# Substitutions in a minibinder against a DUF4440 domain-containing protein

The starting design is a three-helix minibinder of 65 residues, modelled against a DUF4440 domain-containing protein from Actinomycetes. All structures and binding effects described here are computed, not measured.

Target sequence: MRENDEVGQVLELERQLQRAETRRDRSRLVALLADDFVEIGASGVVWTKQSILELLGGESTADGIIEVHDLSGRILDVGVVLVQWTSRRSGRRARRSSIWRRTSDGWELVHHQGTPVVDGPPDRTG

Starting design: DLTEEEEKALAQKEGKEAAEAAVRLFKAGDKENAKKEAKKYLRIRRESPYAPDELYEQVQRVMQN

This is the structural model for those sequences.
């Protein structure tokens, strides 16, 4: 029961992070991102909490809505949840993984990585 | 949805334009607009594996100054 509540809480936090109002809200982002947060970007560049906060401060409505598809989560250990989902934004898709860690006050995002999905022929080879 | 060829062409074109604009504006002393273009390039690089990388270090210098 408590474990199902925790996964549900984390999935809602992942959805909230994708909303434009949250991504424009610096104090909310500071609360949700771990101080040791790391993201691996699509080009392989490593982003820290500080560099992500600086970058997202320049986002505009022209950047498009991030759609969240196939969102799921599972407990890896006490206080550690893996979240997986597929994003769609401006014609781009990516399969994403996030790791969330419990804190005294809630949950914080520790790691995020997305792998672009290339829309080639409909048949898959991998 | 974009094909791989379309995404590559778009990321390279927009990334190159933004990175070159950032460097040009920085050299001209327009640091505010240089940072706007630098952030545009970095957002493209964050979201696409095809963004050009030859000006990356120069763009990072723009962000740091």
């Amino acid at each position: 029961m408590r474990e199902n509540d925790e996964v549900g809480q984390v999935l809602e936090l992942e959805r909230q992070l994708q909303r434009a109002e949250t991504r424009r809200d610096r104090s909310r982002l500071v609360a949700l991102l771990a101080d040791d947060f790391v993201e691996i970007g699509a080009s392989g560049v490593v982003w820290t909490k500080q560099s992500i906060l600086e970058l997202l401060g320049g986002e505009s409505t022209a950047d498009g809505i991030i759609e969240v598809h196939d969102l799921s989560g599972r407990i890896l250990d006490v206080g550690v949840v893996l979240v997986q989902w597929t994003s769609r934004r401006s014609g781009r898709r990516a399969r994403r993984s996030s790791i969330w860690r419990r804190t005294s006050d809630g949950w914080e995002l520790v790691h995020h990585q997305g792998t672009p999905v290339v829309d080639g022929p409909p048949d898959r080879t991998g | 949805d974009l094909t791989e060829e379309e995404e590559k062409a778009l990321a390279q074109k927009e990334g190159k334009e933004a990175a070159e604009a950032a460097v040009r504006l920085f050299k001209a002393g327009d640091k505010e607009n240089a940072k706007k273009e630098a952030k545009k390039y970095l957002r493209i690089r964050r979201e696409s594996p095809y963004a050009p990388d030859e000006l990356y270090e120069q763009v990072q210098r723009v962000m740091q100054n």

The binder's second helix provides much of the interface. Its L42, R43, R45 and R46 lie against a largely nonpolar surface formed by target V45, W47, I52 and L55, with backbone hydrogen bonds to target A42, S43 and G58. Binder R46 pairs with target E39, and binder E47 with target R96.

At the binder's N-terminal end, D1 and E7 form salt bridges with target R88 and R92, and L2 bonds to the backbone of target G91. Binder P49 rests against target A42 and P116, while Y56 and M63 in the third helix meet target V45 and E54.

Each trial alters the current lead, the best design so far, and is compared with it. Substitutions always refer to the binder.

## Trial 1: D1Y

With D1Y, the modelled interface deteriorates. The N-terminal aspartate forms a salt bridge with target R88, although it also lies near the like-charged target D119. The tyrosine variant cannot be placed reliably, which suggests that the charge pair outweighs the repulsion. The starting design remains the lead.

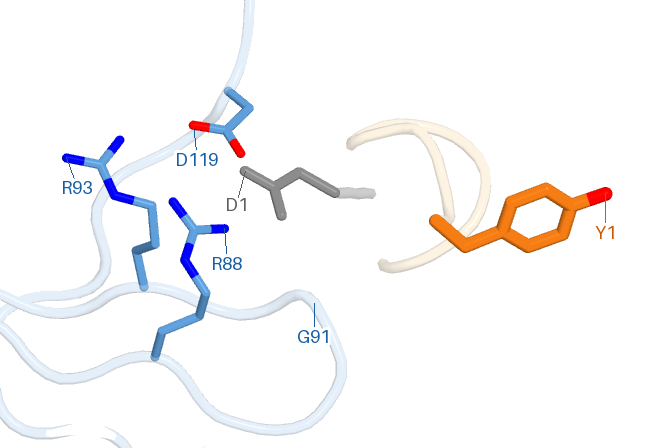
D1Y laid onto the earlier pose near target R88, R93 and D119, with the old side chain gray, the new one orange and target residues blue. Only one of the repeated predictions is pictured each time, with dashes for its possible hydrogen bonds; only those that persist from model to model count as bonds in the text.

## Trial 2: R43L and R46K

Together, R43L and R46K raise predicted affinity, and both are carried forward. In the second helix, leucine 43 gives up arginine's hydrogen bond to the backbone of target G58 but keeps the contact with target L55, a natural nonpolar partner. Lysine 46 preserves the bonds to target E39 and A42 and the packing against target W47 and I52, and also reaches target L55. This trial alone cannot divide the credit.

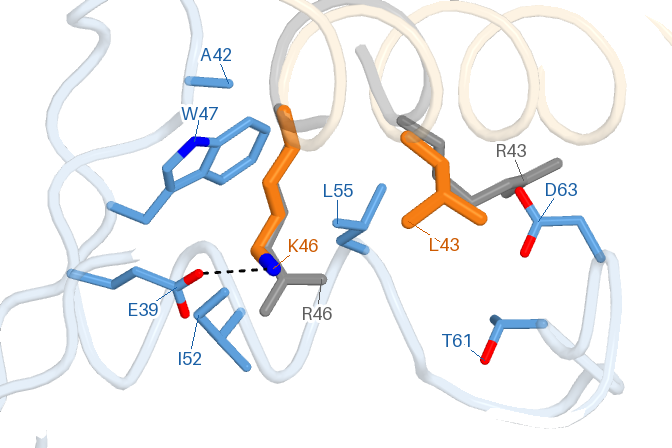
R43L and R46K among target E39, A42, W47, I52 and L55.

## Trial 3: K46Q and E47P

The pair K46Q and E47P is predicted to destabilize the complex severely and is set aside. In the current lead, binder K46 pairs with target E39, and binder E47 with target R89 and R96. The variant lacks both charges and has no dependable binding position. Proline may also distort the end of the second helix, but the effects cannot be separated.

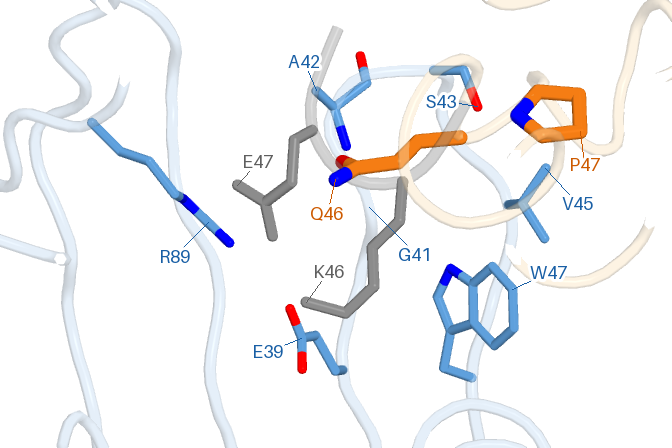
K46Q and E47P laid onto the earlier pose, with target E39, A42, W47 and R89.

## Trial 4: E7D

E7D is computed to be favorable and joins the lead. In the preceding lead, this first-helix glutamate lies against target R92 without the salt bridge seen at the start. Aspartate forms that bridge, and binder L2 and S48 also come into contact with the arginine. The shorter acid probably holds its charge at a more suitable distance.

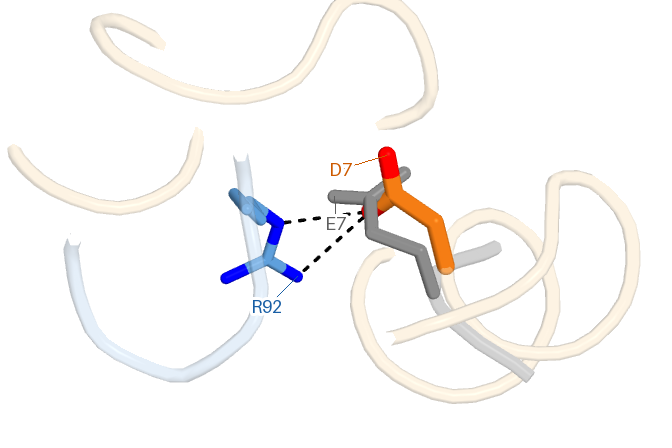
E7D beside target R92.

## Trial 5: R45W

Predicted affinity is much lower with R45W, so the lead keeps its arginine. That second-helix residue touches target V45 and hydrogen-bonds to target S43 through its backbone. With tryptophan, no credible docking emerges, perhaps because a broad, rigid ring cannot fit where a flexible chain can bend aside.

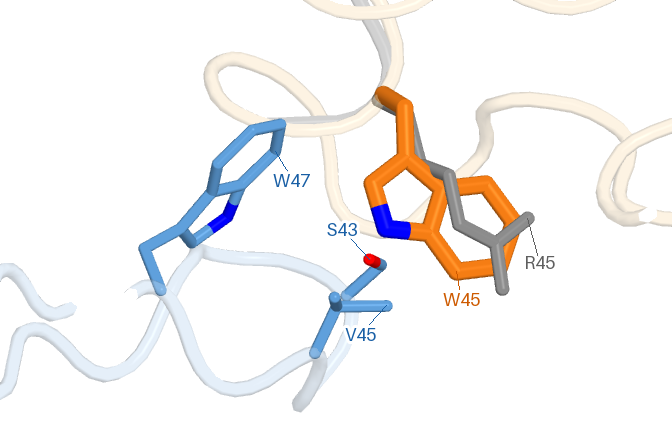
R45W laid onto the earlier pose, near target S43, V45 and W47.

## Trial 6: K46R

Restoring arginine through K46R is computed to be unfavorable, and lysine stays. Both residues bond to target E39 and A42 and lie against target W47. Arginine, however, loses the contact with target I52 and trades a like-charged neighbor, target R23, for another, target R89. The slimmer lysine appears to fit better, supporting a role for it in trial 2.

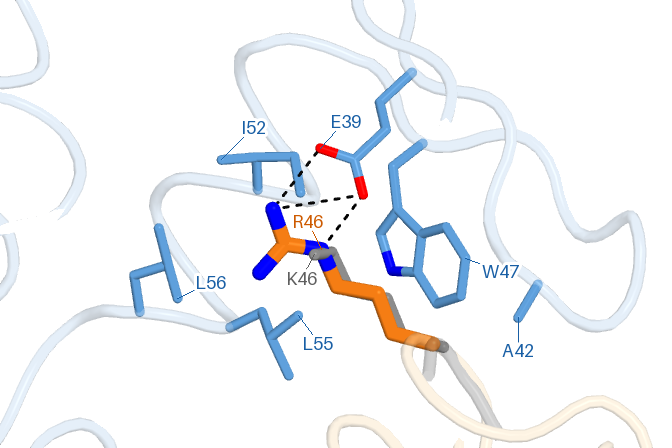
K46R with target E39, A42, W47 and I52.

## Trial 7: L43R

The modelled interface deteriorates sharply with the other reversion, L43R, which is dropped. Leucine rests against target L55, whereas the arginine variant has no reliable placement. A nonpolar side chain seems better matched here, though the size of the loss may depend on the other substitutions, since the starting design docks with arginine.

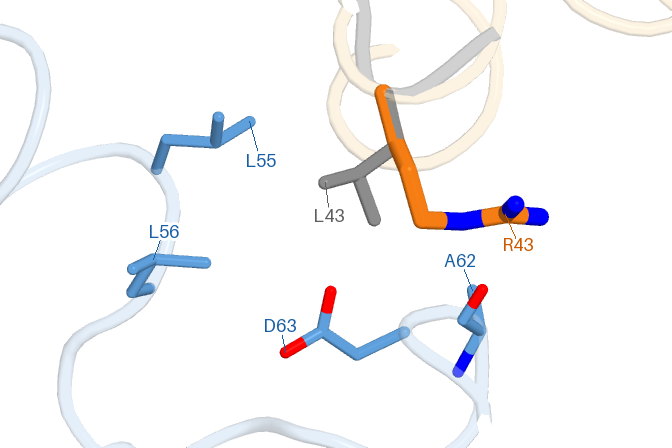
L43R laid onto the earlier pose, beside target L55, L56 and D63.

## Trial 8: E47R

E47R is predicted to destabilize the complex greatly, leaving the lead unchanged. Although the glutamate sits near the acidic target E39, it forms salt bridges with target R89 and R96. Reversing its charge would turn those attractions into repulsions, a plausible reason why the variant cannot be docked with confidence.

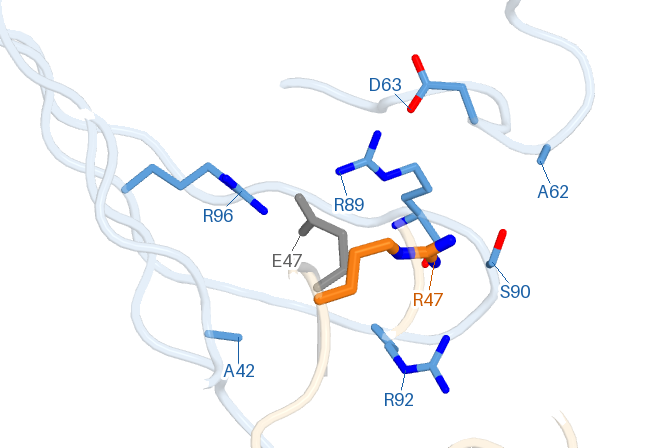
E47R laid onto the earlier pose, among target D63, R89, R92 and R96.

## Trial 9: R45V

The modelled interface improves with R45V, which enters the lead. Valine keeps the backbone hydrogen bond to target S43 and the contact with target V45, while binder S48 eases away from target R92. No new contact explains the gain. Taken with the tryptophan result, it suggests that a compact nonpolar side chain suits this spot.

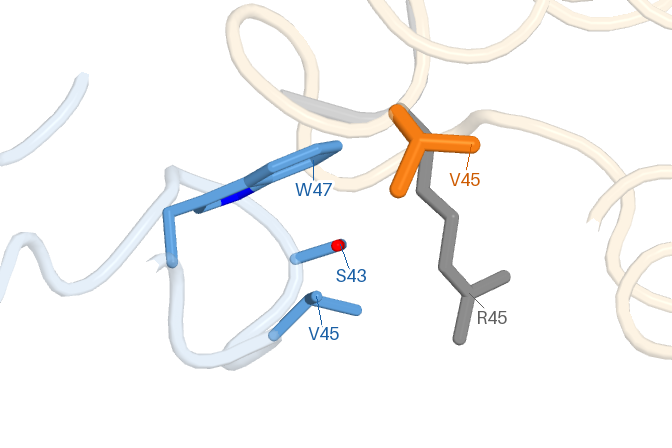
R45V next to target S43, V45 and W47.

## Trial 10: L10K and Y50V

Combining L10K and Y50V gives much lower predicted affinity, and neither is kept. Position 10 in the first helix loses its faint contact with target R92, while loop position 50, previously without a steady partner, now grazes target S43. Binder S48 and P52 gain contacts with target S43 and V45, but binder D1 and L2 release target R88 and G91. That N-terminal loss may explain the result, though neither substitution can be singled out.

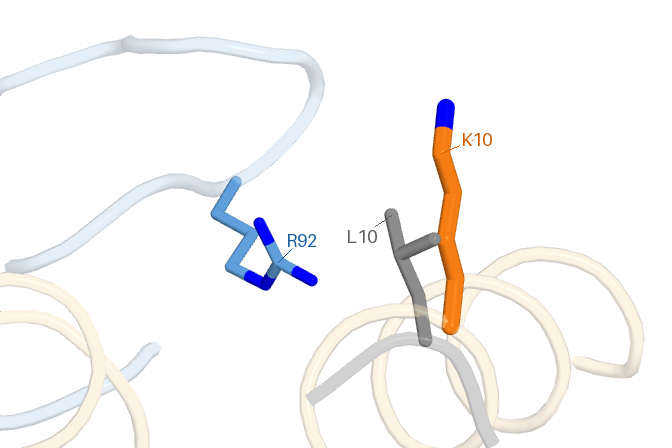
L10K near target R92.

## Trial 11: L43K

L43K is computed to be strongly unfavorable and is discarded. In the current lead, the leucine lies against target L55 and D63. Lysine could in principle pair with that aspartate, yet the variant finds no convincing position. As with arginine, a long, charged side chain seems a poor replacement for nonpolar packing.

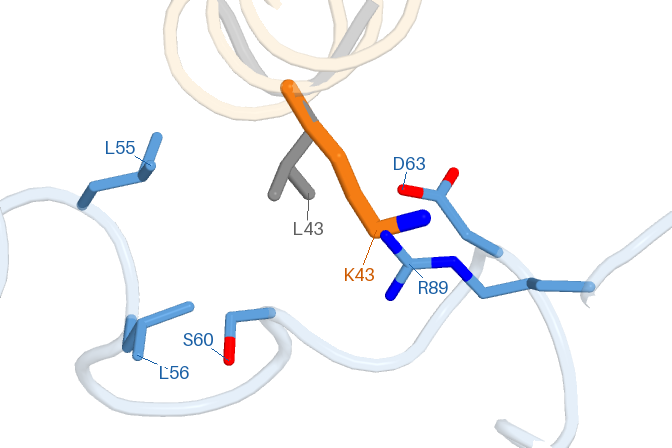
L43K laid onto the earlier pose, with target L55, D63 and R89.

## Trial 12: S48N

With S48N the modelled interface deteriorates markedly, so serine is retained. In the loop after the second helix, both residues only brush target A42, S43 and R92. The binder shifts, however, and its L2 loses both packing and a backbone hydrogen bond with target G91. The larger amide may be hard to accommodate, although its own contacts do not show why.

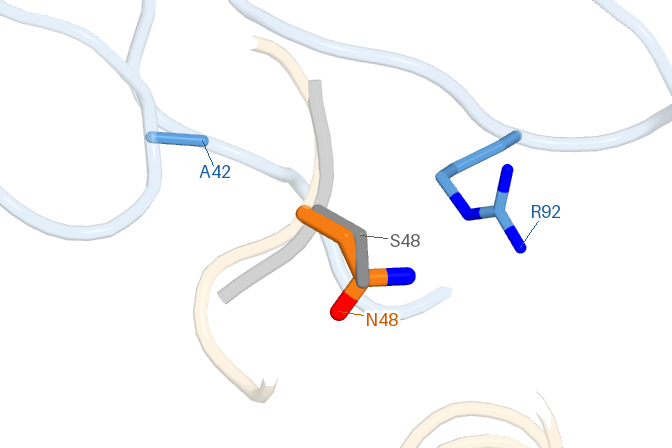
S48N with target A42 and R92.

## Trial 13: L10V and E47K

Predicted affinity falls steeply when L10V accompanies E47K, and the lead stands. Binder L10 only skims target R92, whereas binder E47 bridges to target R89 and R96. The variant has no trustworthy placement. Charge reversal is the likelier cause, given trial 8, but this pair does not isolate it.

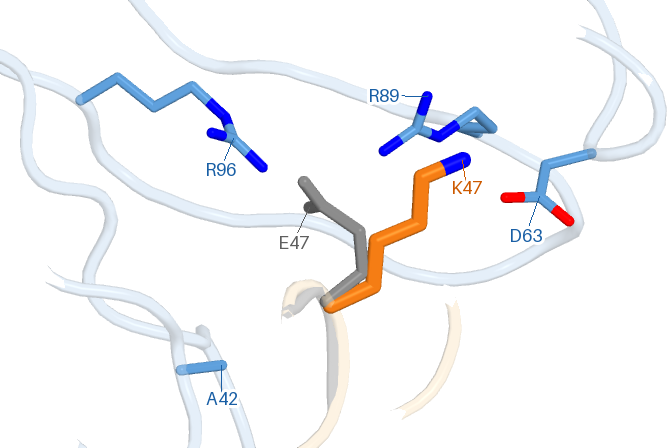
E47K laid onto the earlier pose, near target D63, R89 and R96.

## Trial 14: P49H

P49H leaves predicted affinity essentially unchanged and is not adopted. The loop proline sits against target A42 and P116, while histidine makes only glancing contact with target A42 and S43. Binder V45 and S48 gain hydrogen bonds to target S43 through their backbones, which may offset the lost packing.

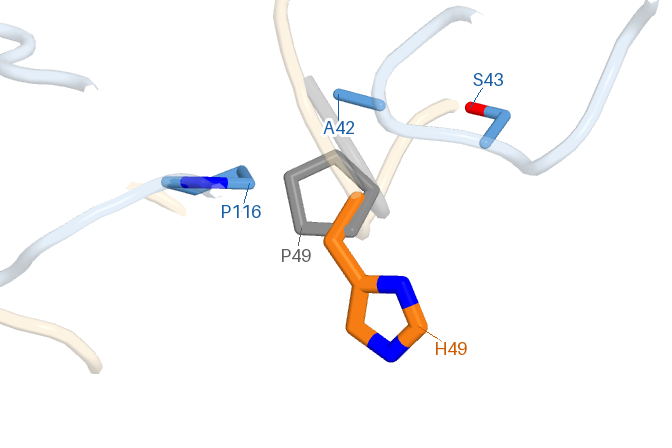
P49H near target A42, S43 and P116.

## Trial 15: K35Q

K35Q is predicted to destabilize the complex substantially and is not carried forward. Neither residue at this second-helix position has a lasting target contact. The binder nevertheless shifts, parting its Y56 from target V45 and its E4 from the like-charged target D119. Local contacts do not explain the loss, which may arise within the binder.

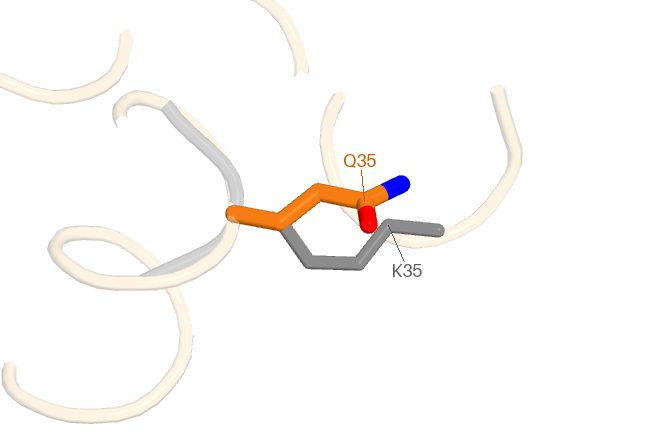
K35Q with the old binder laid onto the new pose and no target residue close enough to draw.

## Trial 16: E47K

On its own, E47K is computed to be highly unfavorable, and glutamate stays. Lysine cannot replace the salt bridges to target R89 and R96, and again no reliable complex emerges. This substitution is therefore enough to account for trial 13, while the effect of L10V remains unknown.

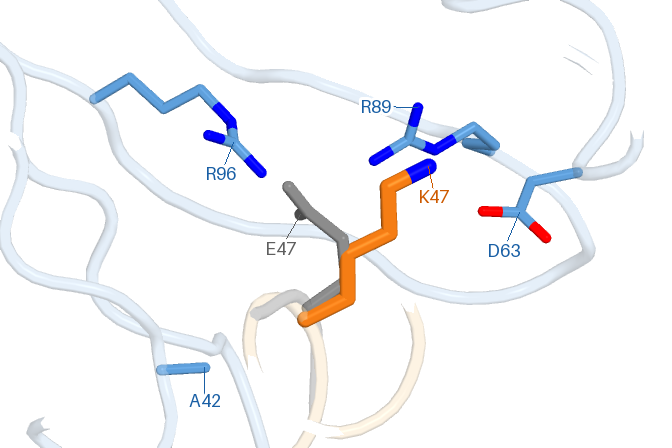
E47K laid onto the earlier pose, with target A42, D63, R89 and R96.

## Trial 17: D1A

D1A makes predicted affinity far lower and is rejected. The current lead's aspartate pairs with target R88 and R93. Without it the binder docks differently, with alanine against target W85, R96 and H112 and its backbone bonded to target Q18 and R23. Since both small and large neutral replacements fare poorly, the negative charge probably helps set the binder's orientation.

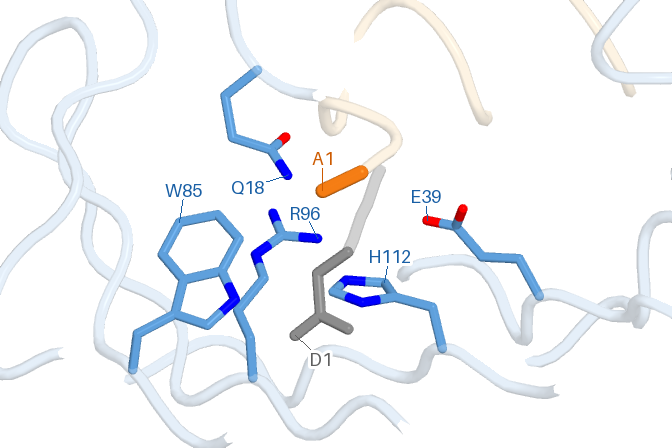
D1A with the old binder laid onto the new pose, among target Q18, E39, W85, R96 and H112.

## Trial 18: A11S and S48Q

The modelled interface deteriorates greatly under A11S and S48Q, and both are left behind. First-helix position 11 remains at the fringe of target R92, while glutamine 48 lies against that arginine and hydrogen-bonds to it. Meanwhile, binder E47 loses its salt bridge to target R89, and binder L2 its packing with target G91. The new bond apparently fails to compensate, although the two substitutions are not separated.

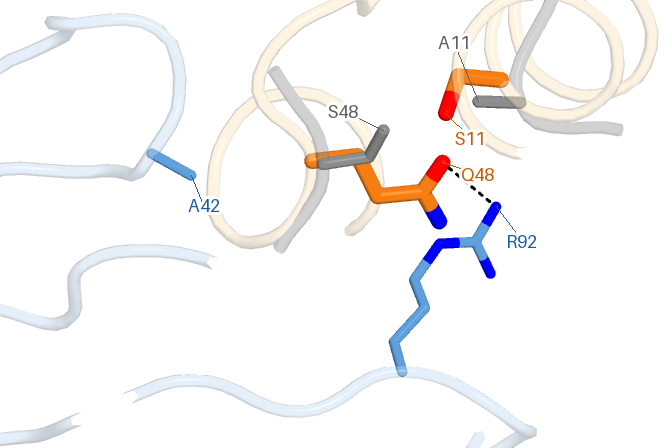
A11S and S48Q with target A42 and R92.

## Trial 19: M63H

Predicted affinity is lower with M63H, so methionine remains in the third helix. Histidine keeps the contact with target E54 and adds a hydrogen bond to its backbone. Binder D1 gains packing with target R93 but approaches the like-charged target D119 as binder E4 leaves it. These changes do not clearly explain the decline.

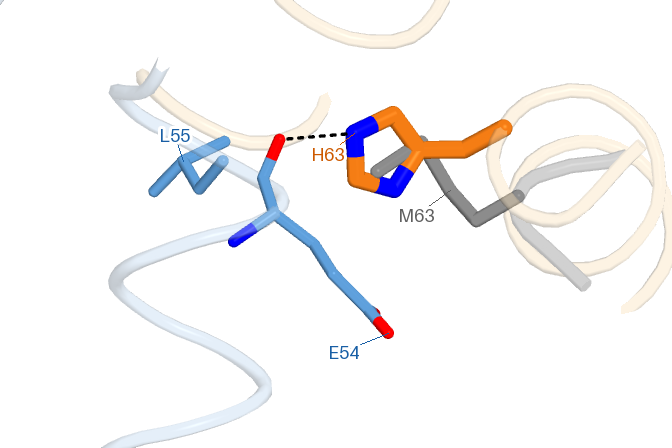
M63H beside target E54 and L55.

## The final design and the target's preferences

The best design is the lead from trial 9, carrying E7D, R43L, R45V and R46K. Its predicted affinity is far higher than that of the starting design, and its interface is modelled with confidence.

Final design: DLTEEEDKALAQKEGKEAAEAAVRLFKAGDKENAKKEAKKYLLIVKESPYAPDELYEQVQRVMQN

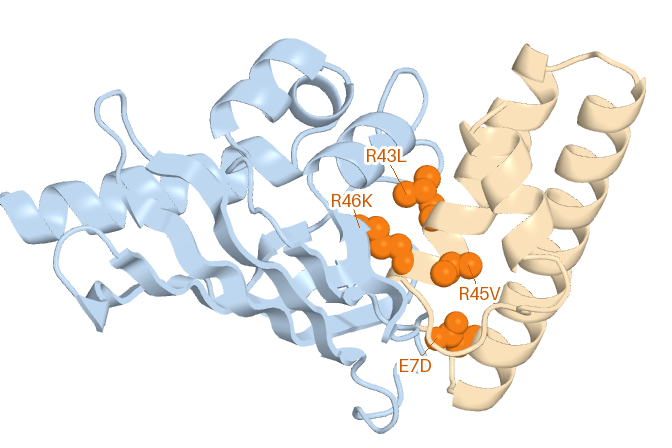
The whole final complex, with the target pale blue, the binder pale orange and the side chains that differ from the start as orange spheres.

The predictions favor acids facing the target's arginines: binder D1 for target R88 and R93, binder D7 for target R92, and binder E47 for target R89 and R96. Along the second helix, they favor leucine at 43 against target L55 and a compact valine at 45 against target V45. At 46 they prefer lysine to arginine for pairing with target E39 while lying against target W47 and I52.

They also favor keeping the small binder S48, along with M63 and the non-contacting K35, while position 49 tolerates histidine. The changes to avoid are a neutral residue at binder position 1, a positive charge at 43 or 47, a bulky ring at 45, and alterations that pull binder L2 away from target G91.